# Designing an antibody against a Listeria weihenstephanensis cytoplasmic protein

The target is a cytoplasmic protein from Listeria weihenstephanensis: MKMIDDYCIGNKLLLATSKRCGCFHCLQIFDPREITMWLDAEDTAICPFCSIDAVLPELDELPISVDFLTELHQEWFE

The starting antibody Fv, numbered sequentially along each chain: VH: QVQLVQSGSEVKKPGASVTVSCKASGYTFTEYVMHWVRQAPGQGLEWIGWISGNNGQTNYGQKFEDRVSMTRETSISTAYMELRSLRSDDTAVYYCLTQSMRPTYQPLYWGQGTLVTVSS VL: DIQMTQSPSTLSASVGDRVTITCRASQTIVSSLAWYQQKPGKAPNILIYKASKLENGVPARFSGGGSGTEFTLTISGLQPDDFATYYCQQSFRFPWTFGQGTKVEIK

Backbone model:
């Protein structure tokens, strides 16, 4: 299983091909086309709703749900 | 050690503009967001918006969208907030505060505040 | 927007008392809540972050609790230096919002 960093850092290309994404800080699930802010040197998405680089693209190996994002929030932010 | 040092107090007339600066040290400026909040005399705190230290993109509160502009100069680690078309109810202490964009939470660090007085 | 509601608005207590301030969020913010102390003419100082984590240098008589929508700040053994206004703040989503404040007055 890949580490969560593999999906939330340098994820511009992954997000360009995903129809859904979720932020595991603020728990919003949204369309990646709403992402307008990036850490440009890394091509890392910044959540438009909370400004944290905790955005995950939805992938077959990474289904996005509120429950999943909540588990990650607790693990990362306690 | 994170420090945010703001420009000095200002007295303005209605209709004028004010720019408050916030010079940052003790962290990598391009990995942080600079927020601005204000506090009117005897009142609570109100969020104005933020600017990315990384690329200068902004997010303004809806109340301020038409009157506020935020900029930054990375070479001197300084953020600026301009508020235009000042009214007497814009009299407040304006604070900058900094937040890491990384998912590891850290406490917010506050500037000392800048009093802006708008009087006729 | 996430509304933050503090109670009480004003609190009078004696030195040595245990006091509790409550903050309620209009929707879950999990644990993305901070508590600040502000004295007249000064910037707010952080006391608690992540709902329960004591900021370095803050006296141990301060503690935070709660998660989801209901949070508390407790001062055990109130001291004269604790005369101040206290604010909660959510950093879960924009716009950031603050509670209206609780003024603690020492009898």
């Amino acid at each position: 299983m890949k580490m969560i960093d593999d999906y939330c850092i340098g994820n511009k290309l992954l997000l360009a091909t995903s129809k859904r994404c979720g932020c595991f800080h603020c728990l919003q699930i949204f369309d990646p086309r709403e992402i307008t802010m990036w850490l440009d040197a890394e091509d890392t998405a910044i959540c438009p709703f909370c400004s944290i680089d905790a955005v995950l693209p939805e992938l077959d190996e990474l289904p996005i749900s509120v429950d999943f994002l909540t588990e990650l929030h607790q693990e990362w932010f306690e | 050690q994170v420090q945010l040092v703001q420009s000095g107090s200002e007295v303005k007339k209605p209709g004028a503009s004010v720019t408050v600066s916030c010079k940052a040290s003790g962290y990598t400026f391009t990995e942080y967001v600079m927020h601005w909040v204000r506090q009117a005399p005897g009142q609570g705190l109100e969020w104005i918006g933020w600017i990315s230290g990384n690329n200068g993109q902004t997010n303004y509160g809806q109340k301020f969208e038409d009157r506020v502009s935020m900029t930054r100069e990375t070479s001197i680690s300084t953020a600026y907030m301009e508020l235009r078309s000042l009214r007497s109810d814009d009299t407040a202490v304006y604070y900058c505060l900094t937040q890491s964009m990384r998912p590891t939470y850290q406490p917010l660090y506050w500037g000392q505040g800048t009093l802006v007085t708008v009087s006729s | 927007d996430i509304q933050m509601t503090q109670s009480p608005s004003t609190l009078s207590a004696s030195v040595g008392d245990r006091v509790t301030i409550t903050c309620r969020a209009s929707q879950t913010i999990v644990s993305s809540l901070a508590w600040y102390q502000q004295k007249p003419g000064k910037a707010p100082n952080i006391l608690i972050y992540k709902a329960s984590k004591l900021e370095n240098g803050v006296p141990a008589r301060f503690s935070g609790g709660g998660s989801g929508t209901e949070f508390t700040l407790t001062i055990s053994g109130l001291q004269p230096d604790d005369f101040a206004t206290y604010y909660c703040q959510q950093s879960f989503r924009f716009p950031w919002t603050f509670g209206q404040g609780t003024k603690v007055e020492i009898k």

All structures and binding effects here are computed, and none is measured.

## The heavy-chain loops

What happens with heavy-chain N55→K and Q57→Y in CDR-H2, plus Q99→V in CDR-H3?

Result: Predicted affinity holds about level, and the starting design remains the template. Heavy-chain positions 55, 57 and 99 lose their hydrogen bonds to the target's W38 backbone, T36 backbone and S51, respectively. Y57 still rests on target M37 and bonds to E42, so gains may offset losses.

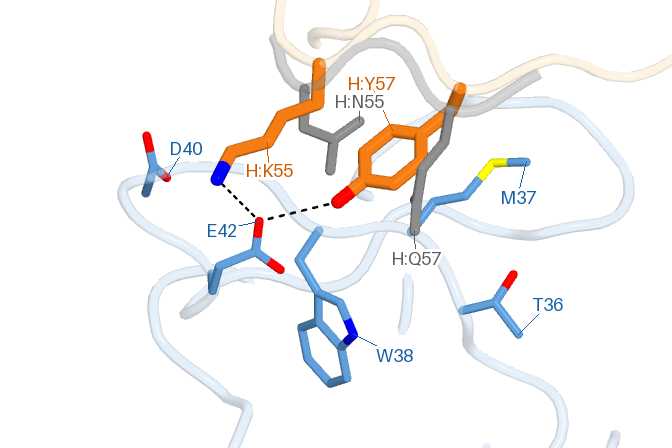
Heavy-chain Q57→Y and N55→K with target T36, M37, W38, D40 and E42; old side chains are gray, new ones orange and target residues blue. The close-ups each come from a single predicted structure, whose polar contacts are dashed; some don't hold up in repeat predictions, and the text doesn't count them.

How does heavy-chain Q57→E do alone?

Result: The design is more likely to bind, by the model, and becomes the template. The glutamine bonded to the target's T36 backbone and lay against M37. The glutamate instead hydrogen-bonds to T36 and packs against it, plausibly because a carboxylate is a good partner for a threonine hydroxyl.

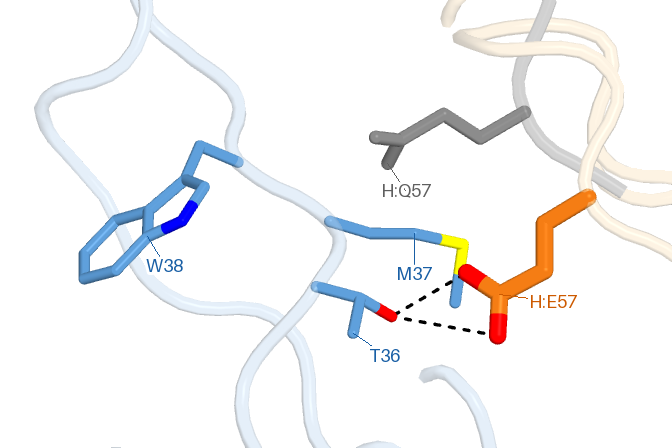
Heavy-chain Q57→E with target T36, M37 and W38.

## Side-chain size across both chains

What does light-chain F92→W do in CDR-L3?

Result: Predicted affinity falls sharply, so the mutation is dropped. The phenylalanine nestles against target H25, C26, L27 and H73, whereas the tryptophan variant has no reliable bound structure. The larger ring may not fit there.

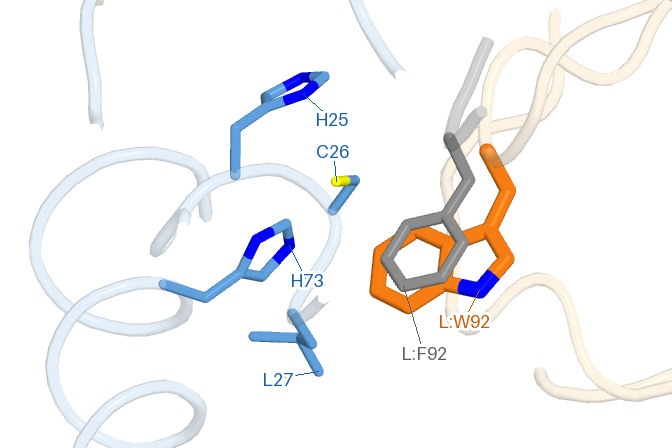
Light-chain F92→W with target H25, C26, L27 and H73.

And heavy-chain V33→Y, in CDR-H1?

Result: This is computed to be strongly unfavorable, and the template stands. The valine only grazes target S51. With tyrosine the model cannot place the antibody with confidence, perhaps because the gap is too small for a ring.

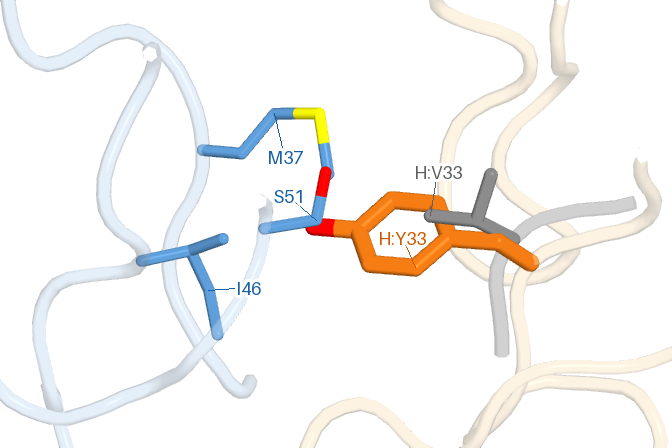
Heavy-chain V33→Y with target M37, I46 and S51.

What about heavy-chain E57→D and S100→T with light-chain F94→Y?

Result: The design is far less likely to bind, by the model, and is discarded. In the template, E57 bonds to target T36, S100 brushes I52, and F94 lies along F49, C50 and S51. A shorter aspartate might not reach T36, but the variant's binding geometry is uncertain and no mutation can be singled out.

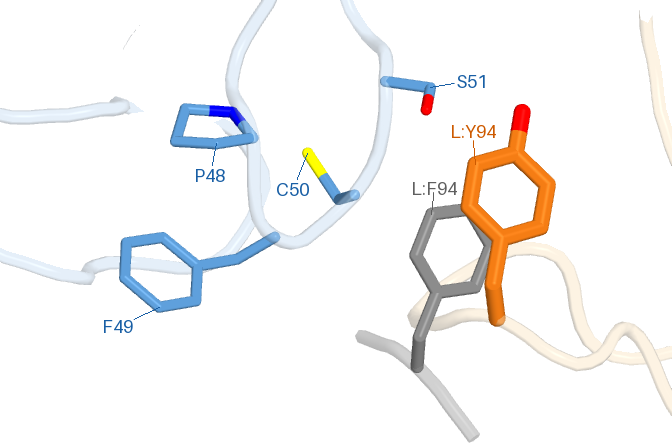
Light-chain F94→Y with target P48, F49, C50 and S51.

How do heavy-chain N55→D and light-chain S32→G and F92→P fare together?

Result: Predicted affinity drops steeply, and none is kept. No dependable complex emerges. Proline removes the ring that meets target H25, C26, L27 and H73, a plausible cause. However, N55's bond to the target's T36 backbone and S32's faint contact with H25 and H73 are also at stake.

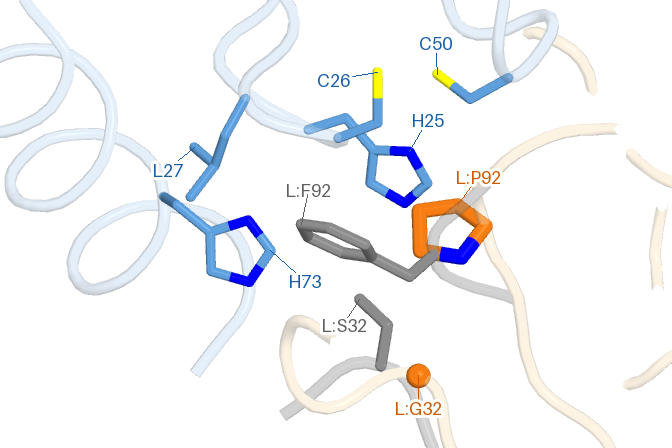
Light-chain F92→P and S32→G with target H25, C26, L27, C50 and H73.

## CDR-H3 and CDR-L3

What does heavy-chain P103→R change?

Result: Predicted affinity rises sharply, giving a new template. The proline packed only against target D53. The arginine forms salt bridges with D5 and D53, hydrogen-bonds with D53 through backbone atoms, and lies against F24, W76 and F77. A long, positively charged side chain seems well suited to this mix of acids and aromatic rings.

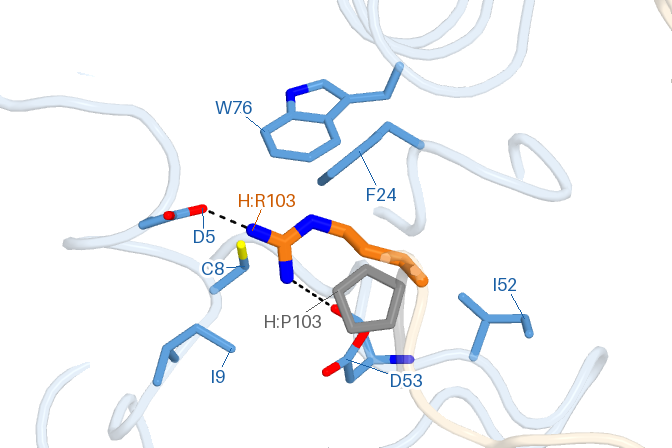
Heavy-chain P103→R with target D5, C8, I9, F24, I52, D53 and W76.

What follows from light-chain R93→L?

Result: The design is about as likely to bind, by the model, so the arginine stays. Leucine keeps the packing on target C26 and Q28, loses the hydrogen bond to Q28 and adds contact with F49. The trade appears even.

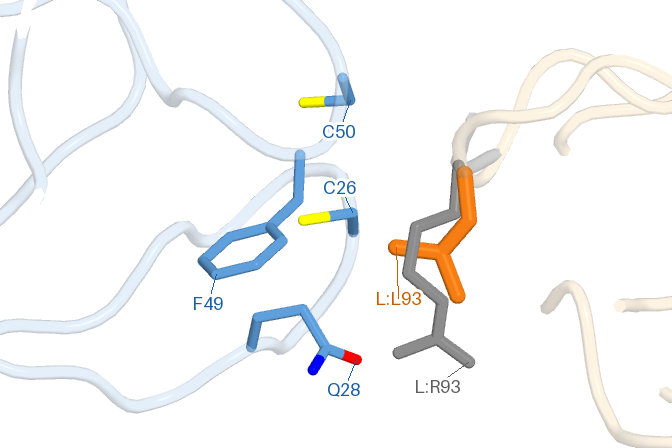
Light-chain R93→L with target C26, Q28, F49 and C50.

How does light-chain F94→Y do by itself?

Result: It is computed to be neutral and is not adopted. Tyrosine preserves the backbone bond to target F49 and the packing on F49, C50 and S51. It adds a hydrogen bond to S51, while heavy-chain N54 loses its bond to the target's W38 backbone. Tyrosine's tolerance here suggests that its earlier triple suffered from the heavy-chain mutations, although the template has since changed.

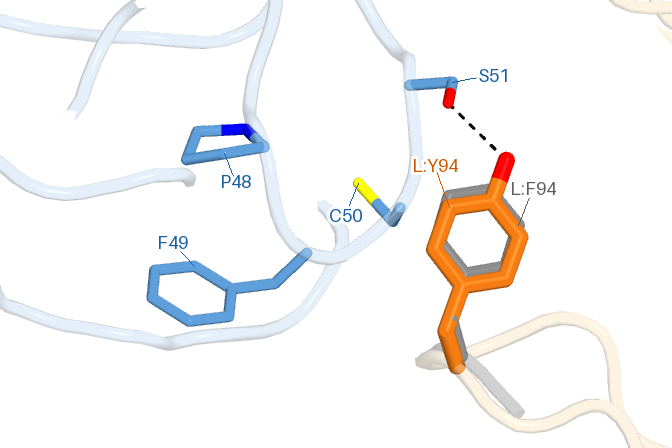
Light-chain F94→Y with target P48, F49, C50 and S51.

## CDR-H2

What is the effect of heavy-chain N54→E?

Result: Predicted affinity is essentially unchanged, as is the template. Asparagine's hydrogen bond to the target's W38 backbone gives way to packing against W38, and heavy-chain E31 gains contact with target L39. That bond looks replaceable.

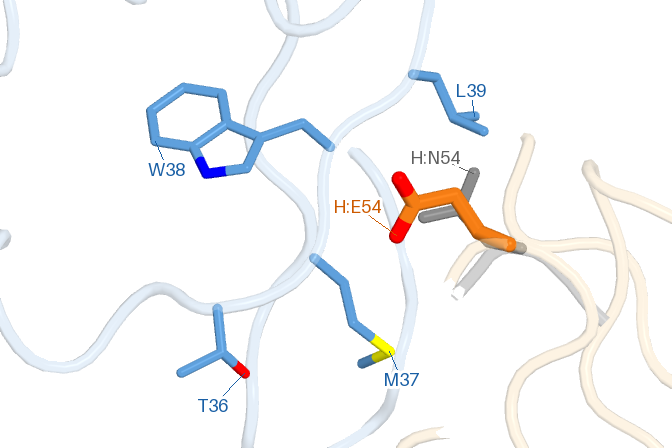
Heavy-chain N54→E with target T36, M37, W38 and L39.

And of heavy-chain S52→T?

Result: The mutation is computed to be unfavorable and is left behind. Both side chains only skim target M37, so direct contacts do not explain this. Elsewhere, heavy-chain Q99 loses a bond to the target's C50 backbone and E57 gains packing on M37, hinting at a small rearrangement.

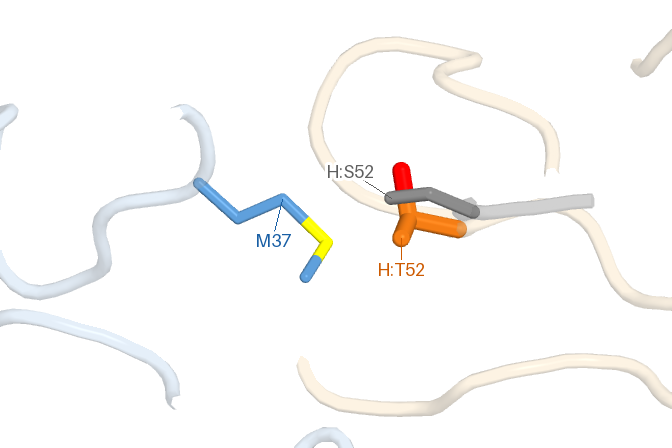
Heavy-chain S52→T with target M37.

## Charged and polar contacts on both chains

What comes of heavy-chain N55→R and R103→E with light-chain R93→E?

Result: The design is much less likely to bind, by the model, and is set aside. Its placement on the target is uncertain. A glutamate at 103 would face target D5 and D53, making repulsion a likely explanation. Still, the triple also replaces N55 and R93, which bond to target T36 and Q28.

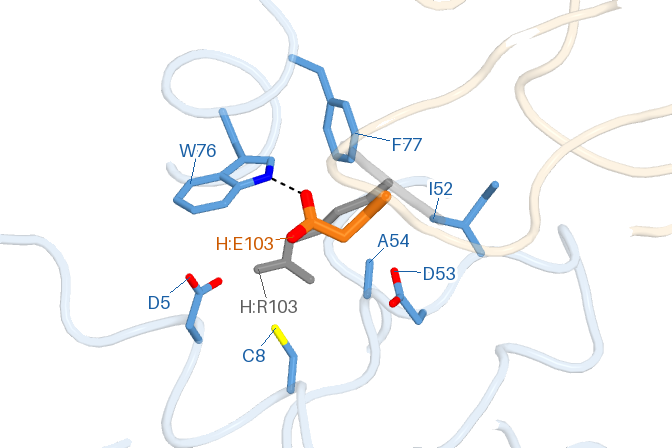
Heavy-chain R103→E with target D5, C8, I52, D53, A54, W76 and F77.

What about heavy-chain V33→N with light-chain K50→L and F94→H?

Result: Predicted affinity rises, and all three enter the template. N33 hydrogen-bonds to target S51, which valine only grazed. H94 also bonds to S51 in place of packing on it, and keeps its contacts with F49 and C50. L50 rests on target F77, as the lysine did.

Compact polar partners for S51 may be the gain, but the credit belongs to the group, especially since a bond to S51 from Y94 brought no net benefit.

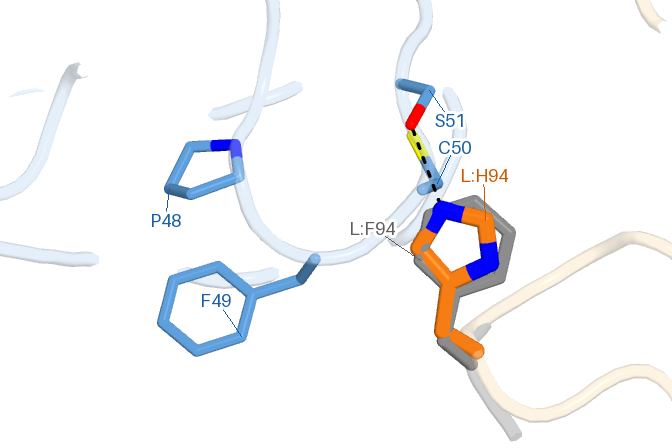
Light-chain F94→H with target P48, F49, C50 and S51.

## The light chain near target H25

What does light-chain S32→A do in CDR-L1?

Result: The design is about equally likely to bind, by the model, and the serine is retained. Its hydrogen bond to target H25 disappears, leaving alanine in marginal contact with H25 and H73. The bond apparently contributes little.

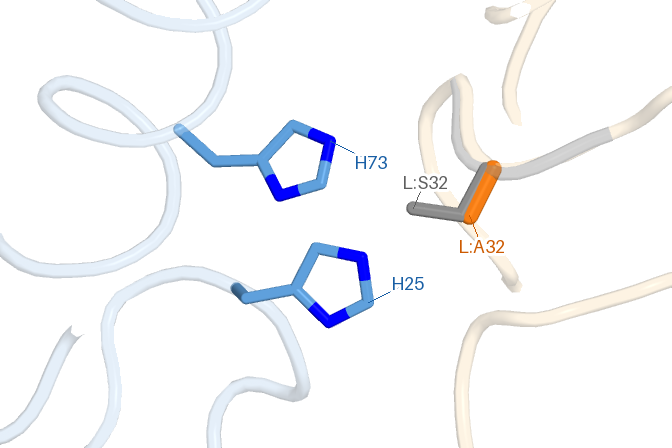
Light-chain S32→A with target H25 and H73.

How does light-chain S91→D fare in CDR-L3?

Result: This is computed to be neutral, and the template carries on. Serine and aspartate alike hardly reach target H25, so the added charge probably finds no partner.

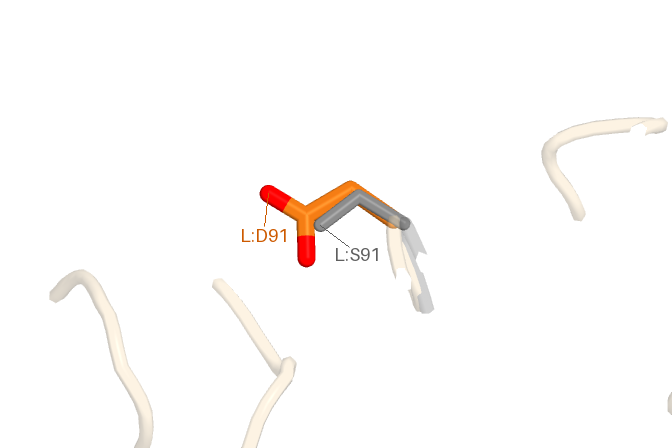
Close-up of light-chain S91→D, with no target residue near enough to draw.

## The heavy-chain and light-chain arginines

What happens when heavy-chain S52→T, R102→G and R103→Y are combined?

Result: Predicted affinity falls a long way, and the combination is rejected. G102 gives up the salt bridges to target D40 and D53 and the packing on L39. Y103 hydrogen-bonds to D5 and D53 and still touches C8, I9 and W76, but cannot form arginine's salt bridges. Lost charge pairing probably matters, although T52, now against target M37, was already unfavorable alone.

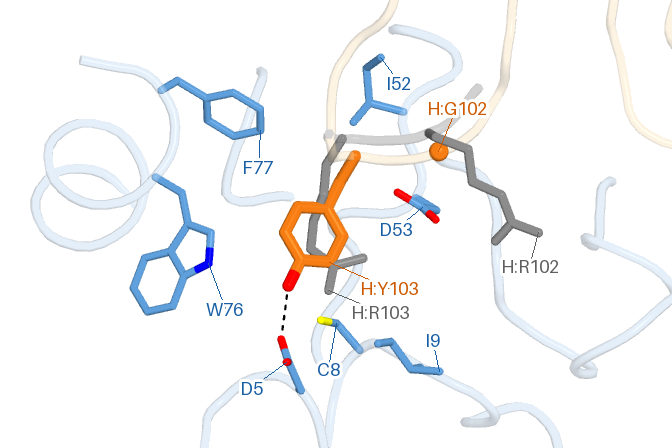
Heavy-chain R103→Y and R102→G with target D5, C8, I9, I52, D53, W76 and F77.

How does light-chain R93→L behave on the current template?

Result: Predicted affinity again stays level, and the arginine remains. Leucine forfeits hydrogen bonds to target Q28 and the C26 backbone but packs on C26, Q28 and F49. A positive charge seems optional here.

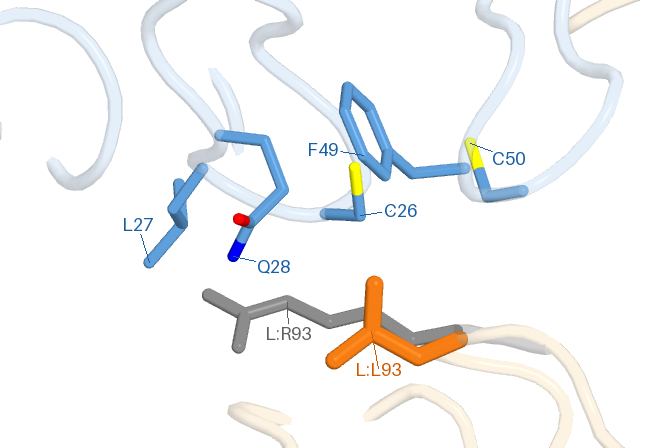
Light-chain R93→L with target C26, L27, Q28, F49 and C50.

## What this target wants

The best design carries heavy-chain V33→N, Q57→E and P103→R, with light-chain K50→L and F94→H. By the model, it is far more likely to bind than the start, and its complex is confidently predicted.

Its sequence: VH: QVQLVQSGSEVKKPGASVTVSCKASGYTFTEYNMHWVRQAPGQGLEWIGWISGNNGETNYGQKFEDRVSMTRETSISTAYMELRSLRSDDTAVYYCLTQSMRRTYQPLYWGQGTLVTVSS VL: DIQMTQSPSTLSASVGDRVTITCRASQTIVSSLAWYQQKPGKAPNILIYLASKLENGVPARFSGGGSGTEFTLTISGLQPDDFATYYCQQSFRHPWTFGQGTKVEIK

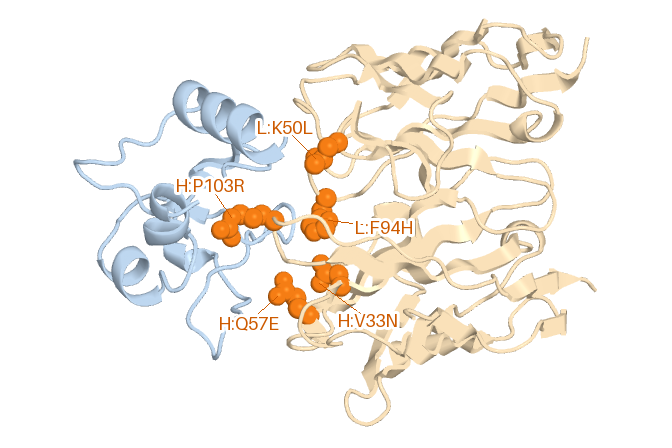
The whole final complex, with the target pale blue, the antibody pale orange and side chains that differ from the start as orange spheres.

Above all, the predictions favor positive charge in CDR-H3. Heavy-chain R103 pairs with target D5 and D53 while lying against aromatic rings, and R102 bridges D40 and D53. Beside them, heavy-chain M101 covers the target's hydrophobic M37, L39 and I46.

They also favor glutamate at heavy-chain 57 for target T36, and phenylalanine at light-chain 92 against H25, C26, L27 and H73. Heavy-chain N33 and light-chain H94, both polar partners for target S51, are favored as a set with light-chain L50 on target F77. Heavy-chain 54 and light-chain 32, 91 and 93 tolerate the substitutions tried alone.

The predictions argue against extra bulk at heavy-chain 33 or light-chain 92, and against threonine at heavy-chain 52. On evidence from combined mutations, they also discourage removing or reversing the positive charge that faces the target's aspartates.